# An antibody Fv against a GIY-YIG nuclease family protein

The starting design is an antibody Fv, a paired heavy-chain and light-chain variable domain, and it has no well-defined modelled position on its target, a GIY-YIG nuclease family protein from the FCB group of bacteria. All structures and binding effects described here are calculated, not observed.

Target sequence: MYFTYILYSKTIDRYYIGYTSDLSKRLEKNNNGNSRSTRSGIPWDIVYYEEYELKTEALARERAIKKRNQESTLNA

Starting design: VH: QVQLVQSGAEVRKPGASVKVSCKASGDTSTDRHLSWVRQAPGQGLEWMGSIIERFDAIAYAQKFQGRVTITADESTSTAYMELSSLRSEDTAIYYCARGLIGHNALASWGKGTLVTVSS VL: DIQMTQSPSTLSASIGDRVTITCRASEGISNKLAWYQQKPGKAPKLLIYKASNLASGAPSRFSGSGSGTDFTLTISSLQPDDFATYYCQQGFSTRLTFGGGTKLEIK

The two are predicted to dock like this:
């Protein structure tokens, strides 16, 4: 089972979109400073996720959500 | 401070559909979630589905999958919930509620829309 | 889906009592738990979010605690306005779920 997920950081007022096979472990990694891309925004909260049987589906959805987030940021 | 104004009470026959609206005033943000929660007479709260407009992210409760459609119109700050193939057990008060994405708590609630399904 | 087991289902108490209501999640939800108060004919009102944060407009006699799977709502000194039904709700999953409710009645 694969998850496409969205994190939110109140610290930097930013969203982070990713995918994982284990939501709990991924959140712990992002909040323990063990990921460079998310370190500046600790603490992070999971705000949304979708489940997929195939990794390729989760990755495709991750890319679609990332594109939507970039468009929303630029239009703000 | 968000005000949620819901459409008025509805009466429907079994097999029909109903569409309830929820307009947010004073809130132009698309990064909040909006949930639909119903309550049958004398019963508890039952989540039906949610939308996060910013990401076009929609989730439905499994019980309602295939019968419920949640949509939003960002230009009017209005969300809609449509429930099809109505049965008598769908008689309930239907609430919309909004909250902050970060903890999915529902800080603002509409007053509810009574939907009565009777023959 | 994450099941929320709330207890007791009904609680009788007197004005001035300390009241505790519990909520257990079927799996870990971190601190993503909210508590609501509902009076007859009214929409639910948020009391507590993120397990322990008092919502705006909620009386300070309400407090919440817990993380992971076990959570409590406490009313330090029960007032007449507190007789209502209380619901917990997890917000960790995309699919929100509510507890079955606790009806708090006057003894």

Residues are numbered sequentially along each chain, not by an antibody convention. Each variant is compared with the baseline, the best design so far.

## 1. Heavy-chain Ile58Thr

Heavy-chain Ile58Thr leaves computed binding about the same. This CDR-H2 replacement adds a hydroxyl while keeping a branched side chain, but neither design settles on the target, so there are no reliable contacts to compare. The starting design remains the baseline.

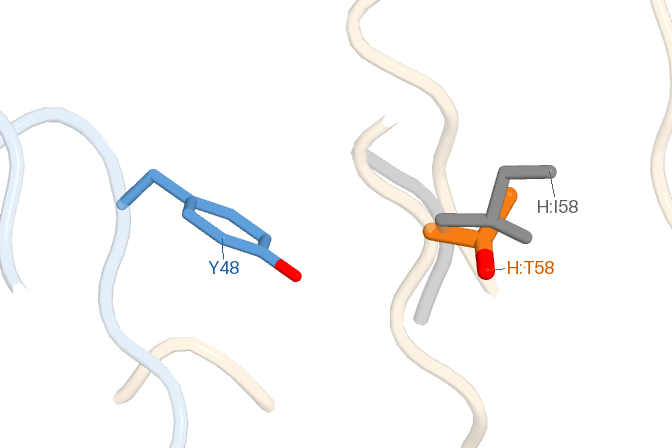
Heavy-chain Ile58Thr near target Tyr48, with the old side chain gray, the new one orange and target residues blue. These views use one predicted model apiece and draw its polar contacts as dashes; a bond that most other predictions lack is treated as absent in the text.

## 2. Heavy-chain Ala57Val + light-chain Thr94Ser

Heavy-chain Ala57Val + light-chain Thr94Ser is favored by the calculation and becomes the baseline. A defined pose now appears. Val57, in CDR-H2, packs against target Tyr48 on a strand and Ile65 on a helix, a nonpolar setting suited to its extra methyl groups. Ser94, in CDR-L3, also meets Tyr48 and hydrogen-bonds to the backbone of target Tyr49. Either replacement, or both, could be responsible.

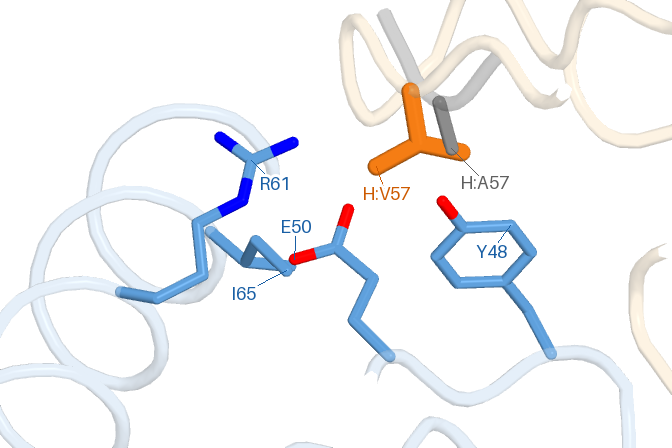
Heavy-chain Ala57Val with target Tyr48, Glu50, Arg61 and Ile65.

## 3. Heavy-chain Arg54Ile

Heavy-chain Arg54Ile is predicted to weaken binding and is not kept. In CDR-H2, Arg54 lies against target Tyr15 and hydrogen-bonds to helical Asn69 and Thr73, while its backbone bonds to Ser72. Isoleucine has neither arginine's reach nor its hydrogen-bond donors, which may explain why the pose becomes uncertain.

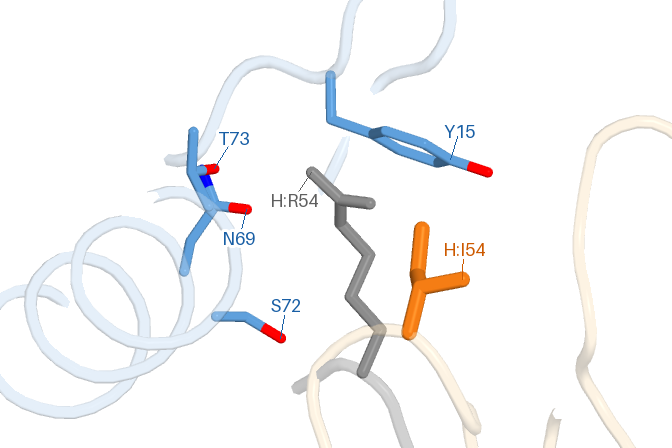
Heavy-chain Arg54Ile with target Tyr15, Asn69, Ser72 and Thr73.

## 4. Heavy-chain Phe55Tyr + light-chain Ser94Ile

With heavy-chain Phe55Tyr + light-chain Ser94Ile, computed binding goes down sharply, and the baseline stands. Phe55, in CDR-H2, sits among target Ile6, Tyr15, Ile65 and Asn69, a mostly nonpolar site that may leave little room for a hydroxyl. Isoleucine at light-chain 94 adds bulk and removes serine's hydrogen-bonding group. The variant has no dependable pose, and the two effects cannot be separated.

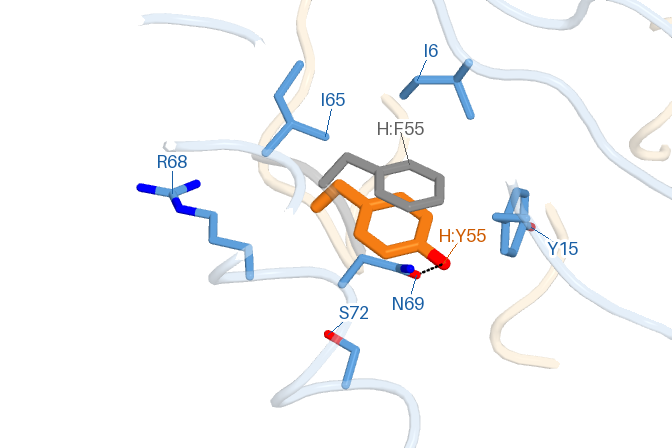
Heavy-chain Phe55Tyr with target Ile6, Tyr15, Ile65 and Asn69.

## 5. Heavy-chain Asp31Ser + His103Asp

Heavy-chain Asp31Ser + His103Asp makes little difference to predicted binding and is not adopted. Asp31, in CDR-H1, packs against and hydrogen-bonds to target Tyr15, whereas serine makes no lasting contact. CDR-H3 position 103 stays peripheral, grazing target Val47 instead of Ile46. Heavy-chain Glu53 also loses its backbone bond to target Arg68. The contacts do not explain why these losses cost so little.

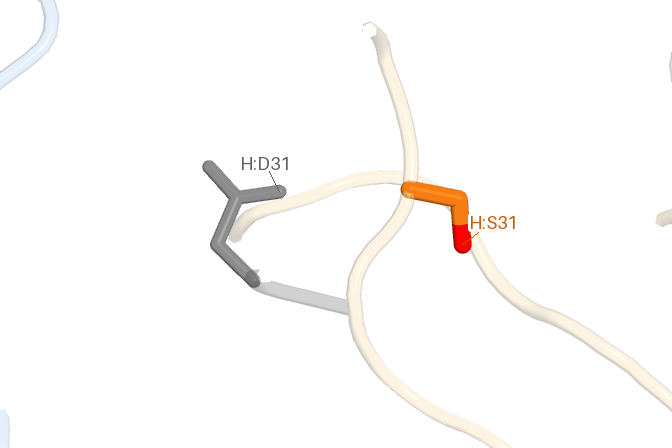
Heavy-chain Asp31Ser, with the old binder laid onto the new pose and no target residue close enough to draw.

## 6. Light-chain Ser94Asp

Light-chain Ser94Asp is a poorer predicted binder, so serine stays. The small serine fits against target Tyr48 and can donate a hydrogen bond to the Tyr49 backbone. Aspartate's carboxylate cannot donate one and would bring negative charge near target Glu50. Either feature could account for the loss of a defined pose.

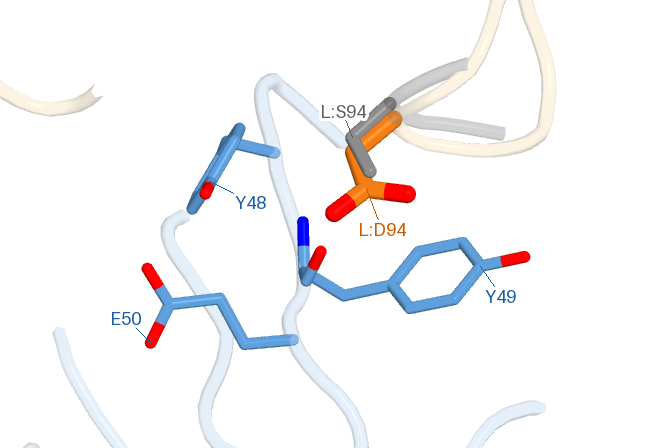
Light-chain Ser94Asp laid onto the earlier design's pose, with target Tyr48, Tyr49 and Glu50.

## 7. Heavy-chain Arg54Tyr + light-chain Lys32Arg

The calculation disfavors heavy-chain Arg54Tyr + light-chain Lys32Arg, and the baseline is unchanged. A rigid tyrosine probably cannot reproduce Arg54's bonds to the target helix. Lys32, in CDR-L1, forms a salt bridge with target Asp45; arginine keeps the charge, but with the pose unresolved, the fate of that bridge is unknown.

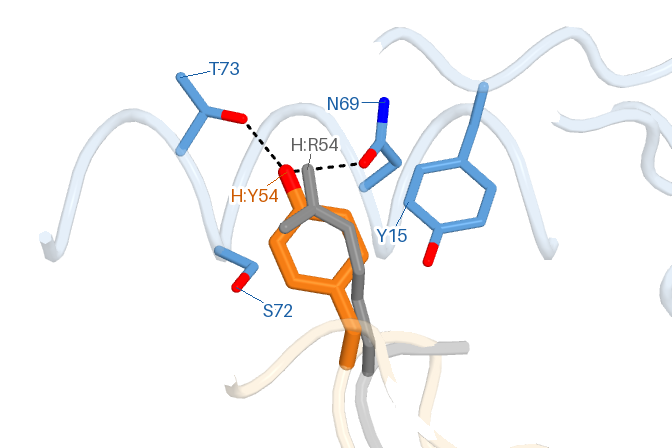
Heavy-chain Arg54Tyr with target Tyr15, Asn69, Ser72 and Thr73.

## 8. Heavy-chain Arg54Gln + light-chain Ser93Lys

Heavy-chain Arg54Gln + light-chain Ser93Lys is expected to hurt binding and is set aside. Glutamine can hydrogen-bond but is shorter than arginine and uncharged. In CDR-L3, lysine puts a long, charged side chain where serine rests against target Tyr49. No clear pose remains. The result fits a preference for Arg54, although Lys93 may contribute.

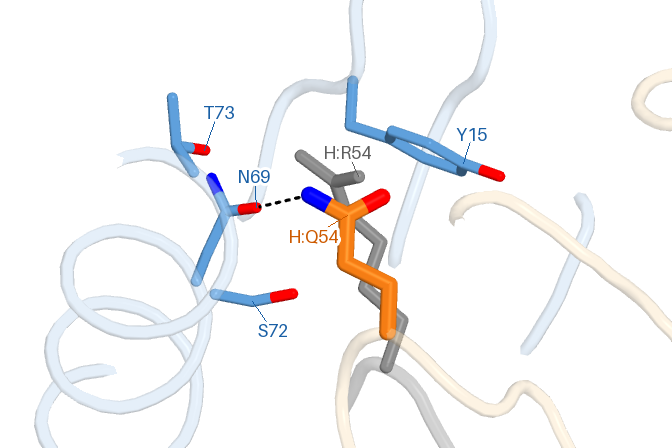
Heavy-chain Arg54Gln with target Tyr15, Asn69, Ser72 and Thr73.

## 9. Light-chain Lys32Tyr

Light-chain Lys32Tyr is predicted to strengthen binding and is carried forward. Lysine's salt bridge with target Asp45 gives way to a tyrosine that packs against Asp45 and hydrogen-bonds to both it and the backbone of Ile46. A ring that covers this strand while presenting a hydroxyl apparently offers more than a flexible charge pair.

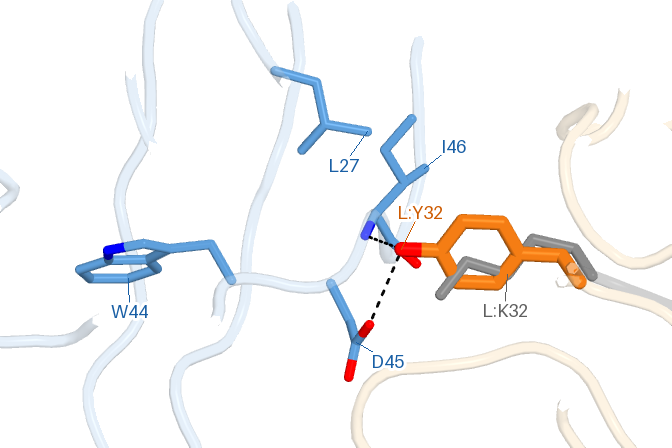
Light-chain Lys32Tyr with target Leu27, Trp44, Asp45 and Ile46.

## 10. Heavy-chain Phe55Asn + Ala59Gly

Heavy-chain Phe55Asn + Ala59Gly is strongly disfavored by the calculation and is dropped. Asparagine puts a small polar amide where the phenyl ring meets target Ile6, Tyr15 and Ile65. Ala59 only brushes target Tyr48, though glycine could loosen CDR-H2. Losing the ring is the likelier reason the pose becomes undefined, but this is not tested alone.

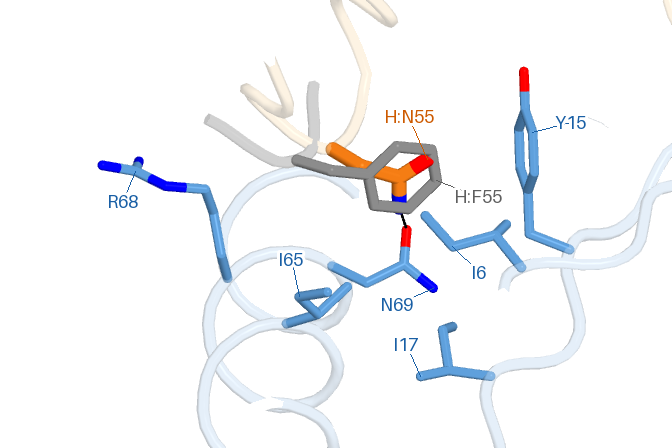
Heavy-chain Phe55Asn with target Ile6, Tyr15, Ile17 and Ile65.

## 11. Heavy-chain Asn104Thr + light-chain Tyr32Ser

Computed binding goes down with heavy-chain Asn104Thr + light-chain Tyr32Ser, and neither is kept. CDR-H3 position 104 grazes target Val47 before and after. Ser32, however, loses tyrosine's hold on target Asp45 and Ile46, suggesting that a hydroxyl needs the ring's reach here. A new backbone bond from heavy-chain Asp31 to target Tyr15 does not compensate.

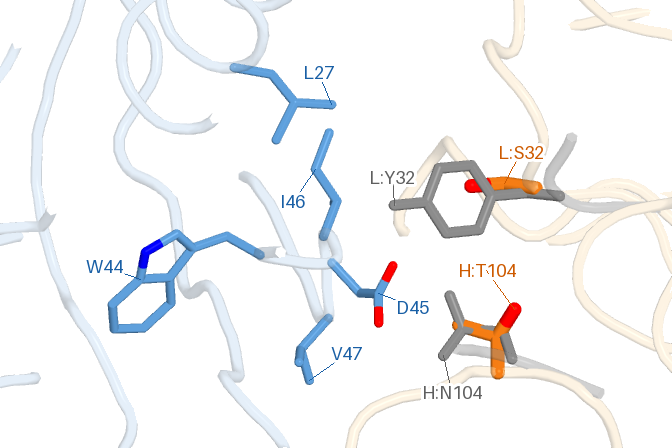
Light-chain Tyr32Ser and heavy-chain Asn104Thr with target Asp45, Ile46 and Val47.

## 12. Heavy-chain His33Ala + Asp56Gly

Heavy-chain His33Ala + Asp56Gly is a much better predicted binder and becomes the baseline. CDR-H1 position 33 has no persistent target contact in either form. Asp56 packs against target Arg68, while glycine only skims Arg61 and Arg68. Elsewhere, heavy-chain Phe55 gains packing against target Ile17, and heavy-chain Arg54 loses its bond to Thr73. Smaller side chains or glycine's flexibility may let CDR-H2 seat better, but the contacts explain little of so large a gain, and neither replacement can be credited alone.

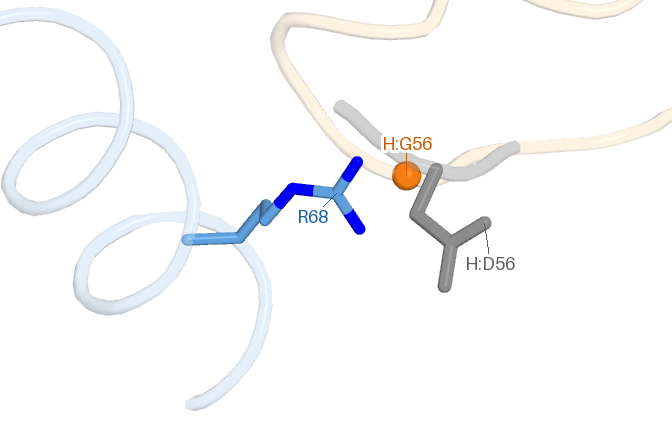
Heavy-chain Asp56Gly with target Arg68.

## 13. Heavy-chain Asp31Gln + light-chain Lys50Leu

Heavy-chain Asp31Gln + light-chain Lys50Leu is predicted to weaken binding greatly, so the baseline holds. Gln31 retains packing and hydrogen bonding with target Tyr15 but loses the backbone bond. In CDR-L2, leucine abolishes Lys50's salt bridge with target Asp45. Heavy-chain Arg54 regains its bond to target Thr73. Since an earlier variant tolerates losing Asp31's contacts, the missing salt bridge is the more plausible cause.

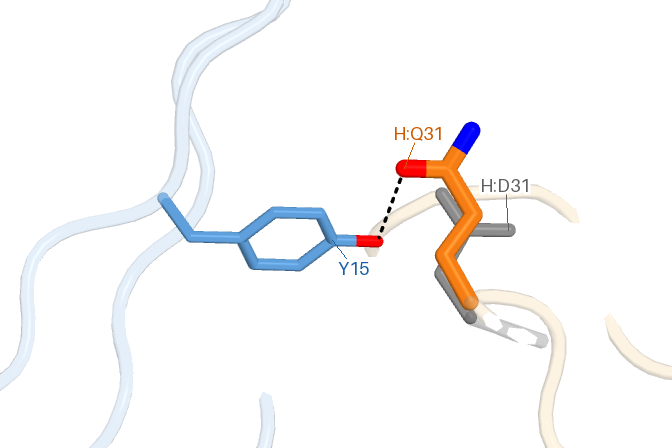
Heavy-chain Asp31Gln with target Tyr15.

## 14. Heavy-chain His103Ser

For heavy-chain His103Ser, computed binding is essentially unchanged, and histidine is retained. Its marginal contact with target Asp45 disappears, as does a salt bridge between heavy-chain framework Glu74 and target Arg68. Neither seems to carry much weight.

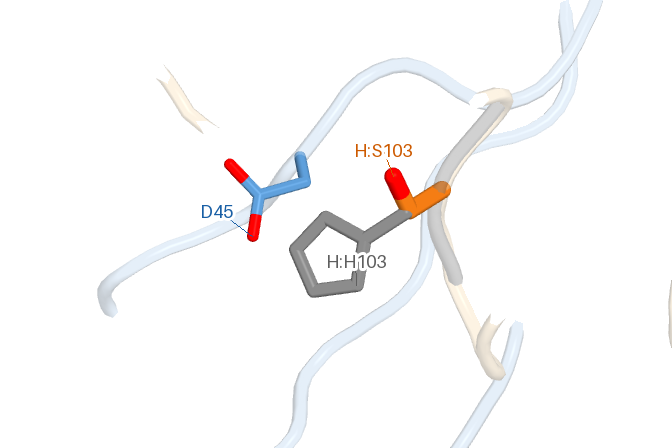
Heavy-chain His103Ser with target Asp45.

## 15. Heavy-chain Phe55Leu + light-chain Ser93Phe

Heavy-chain Phe55Leu + light-chain Ser93Phe is expected to hurt binding considerably and is not adopted. Leu55 keeps phenylalanine's partners except target Ile17. Phe93 packs against target Leu23, Ile46 and Tyr49, where serine only grazes Tyr49, and heavy-chain Ile52, Arg54 and Val57 also gain packing. However, hydrogen bonds vanish between heavy-chain Arg54 and target Asn69, the heavy-chain Ile58 backbone and target Tyr48, and heavy-chain Asn104 and the target Val47 backbone. Either replacement may shift the binder enough to disrupt these bonds.

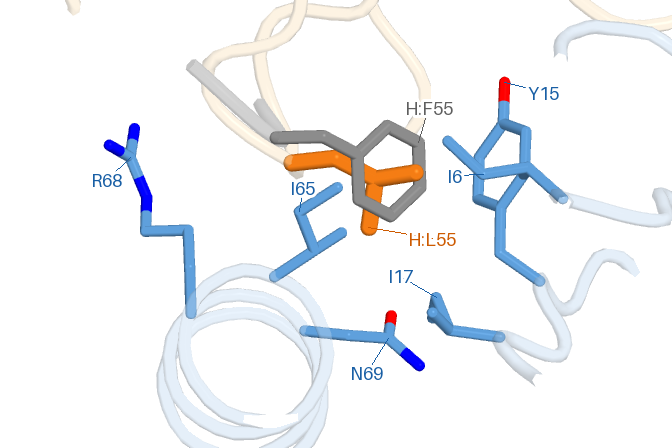
Heavy-chain Phe55Leu with target Ile6, Tyr15, Ile17 and Ile65.

## The final design

Variant 12 is the best overall, a far better predicted binder than the start, with a confidently modelled interface. It carries heavy-chain His33Ala + Asp56Gly + Ala57Val and light-chain Lys32Tyr + Thr94Ser.

Final sequence: VH: QVQLVQSGAEVRKPGASVKVSCKASGDTSTDRALSWVRQAPGQGLEWMGSIIERFGVIAYAQKFQGRVTITADESTSTAYMELSSLRSEDTAIYYCARGLIGHNALASWGKGTLVTVSS VL: DIQMTQSPSTLSASIGDRVTITCRASEGISNYLAWYQQKPGKAPKLLIYKASNLASGAPSRFSGSGSGTDFTLTISSLQPDDFATYYCQQGFSSRLTFGGGTKLEIK

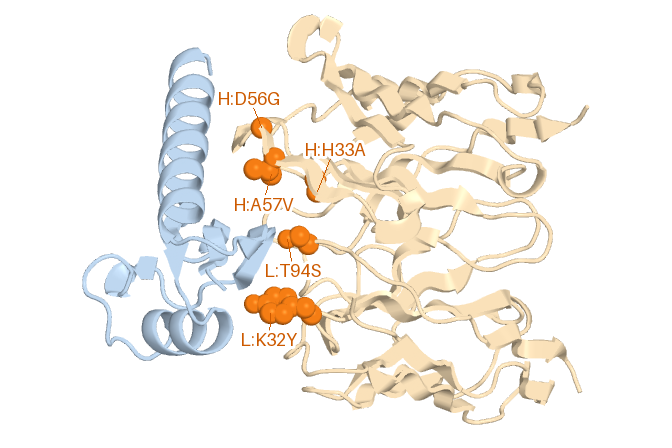
The final complex, with the target pale blue, the binder pale orange and side chains that differ from the start as orange spheres.

## What the target wants

The predictions favor a CDR-H2 that bridges the target's strands and helix. Heavy-chain 55 suits phenylalanine, packed among target Ile6, Tyr15, Ile17, Ile65 and Asn69; every variant altering it fares much worse, though each includes another replacement. Heavy-chain 54 suits arginine, long enough to lie on target Tyr15 and bond to Asn69. A compact hydrophobe at heavy-chain 57 meets target Tyr48 and Ile65, and small residues at heavy-chain 33 and 56 are favored together.

Along the target strand from Asp45 to Tyr49, the predictions favor light-chain Tyr32 for packing and hydrogen bonding, a positive charge at light-chain 50 opposite Asp45, and a small hydroxyl side chain at light-chain 94. Heavy-chain Ile101 and light-chain Phe92 add untested packing against target Tyr8 and Ile46, respectively, while heavy-chain 103 appears tolerant.

The calculations argue against negative charge at light-chain 94 and, less directly, against bulk at light-chain 93 or 94, shortening light-chain 32, and extra packing that comes at the expense of hydrogen bonds.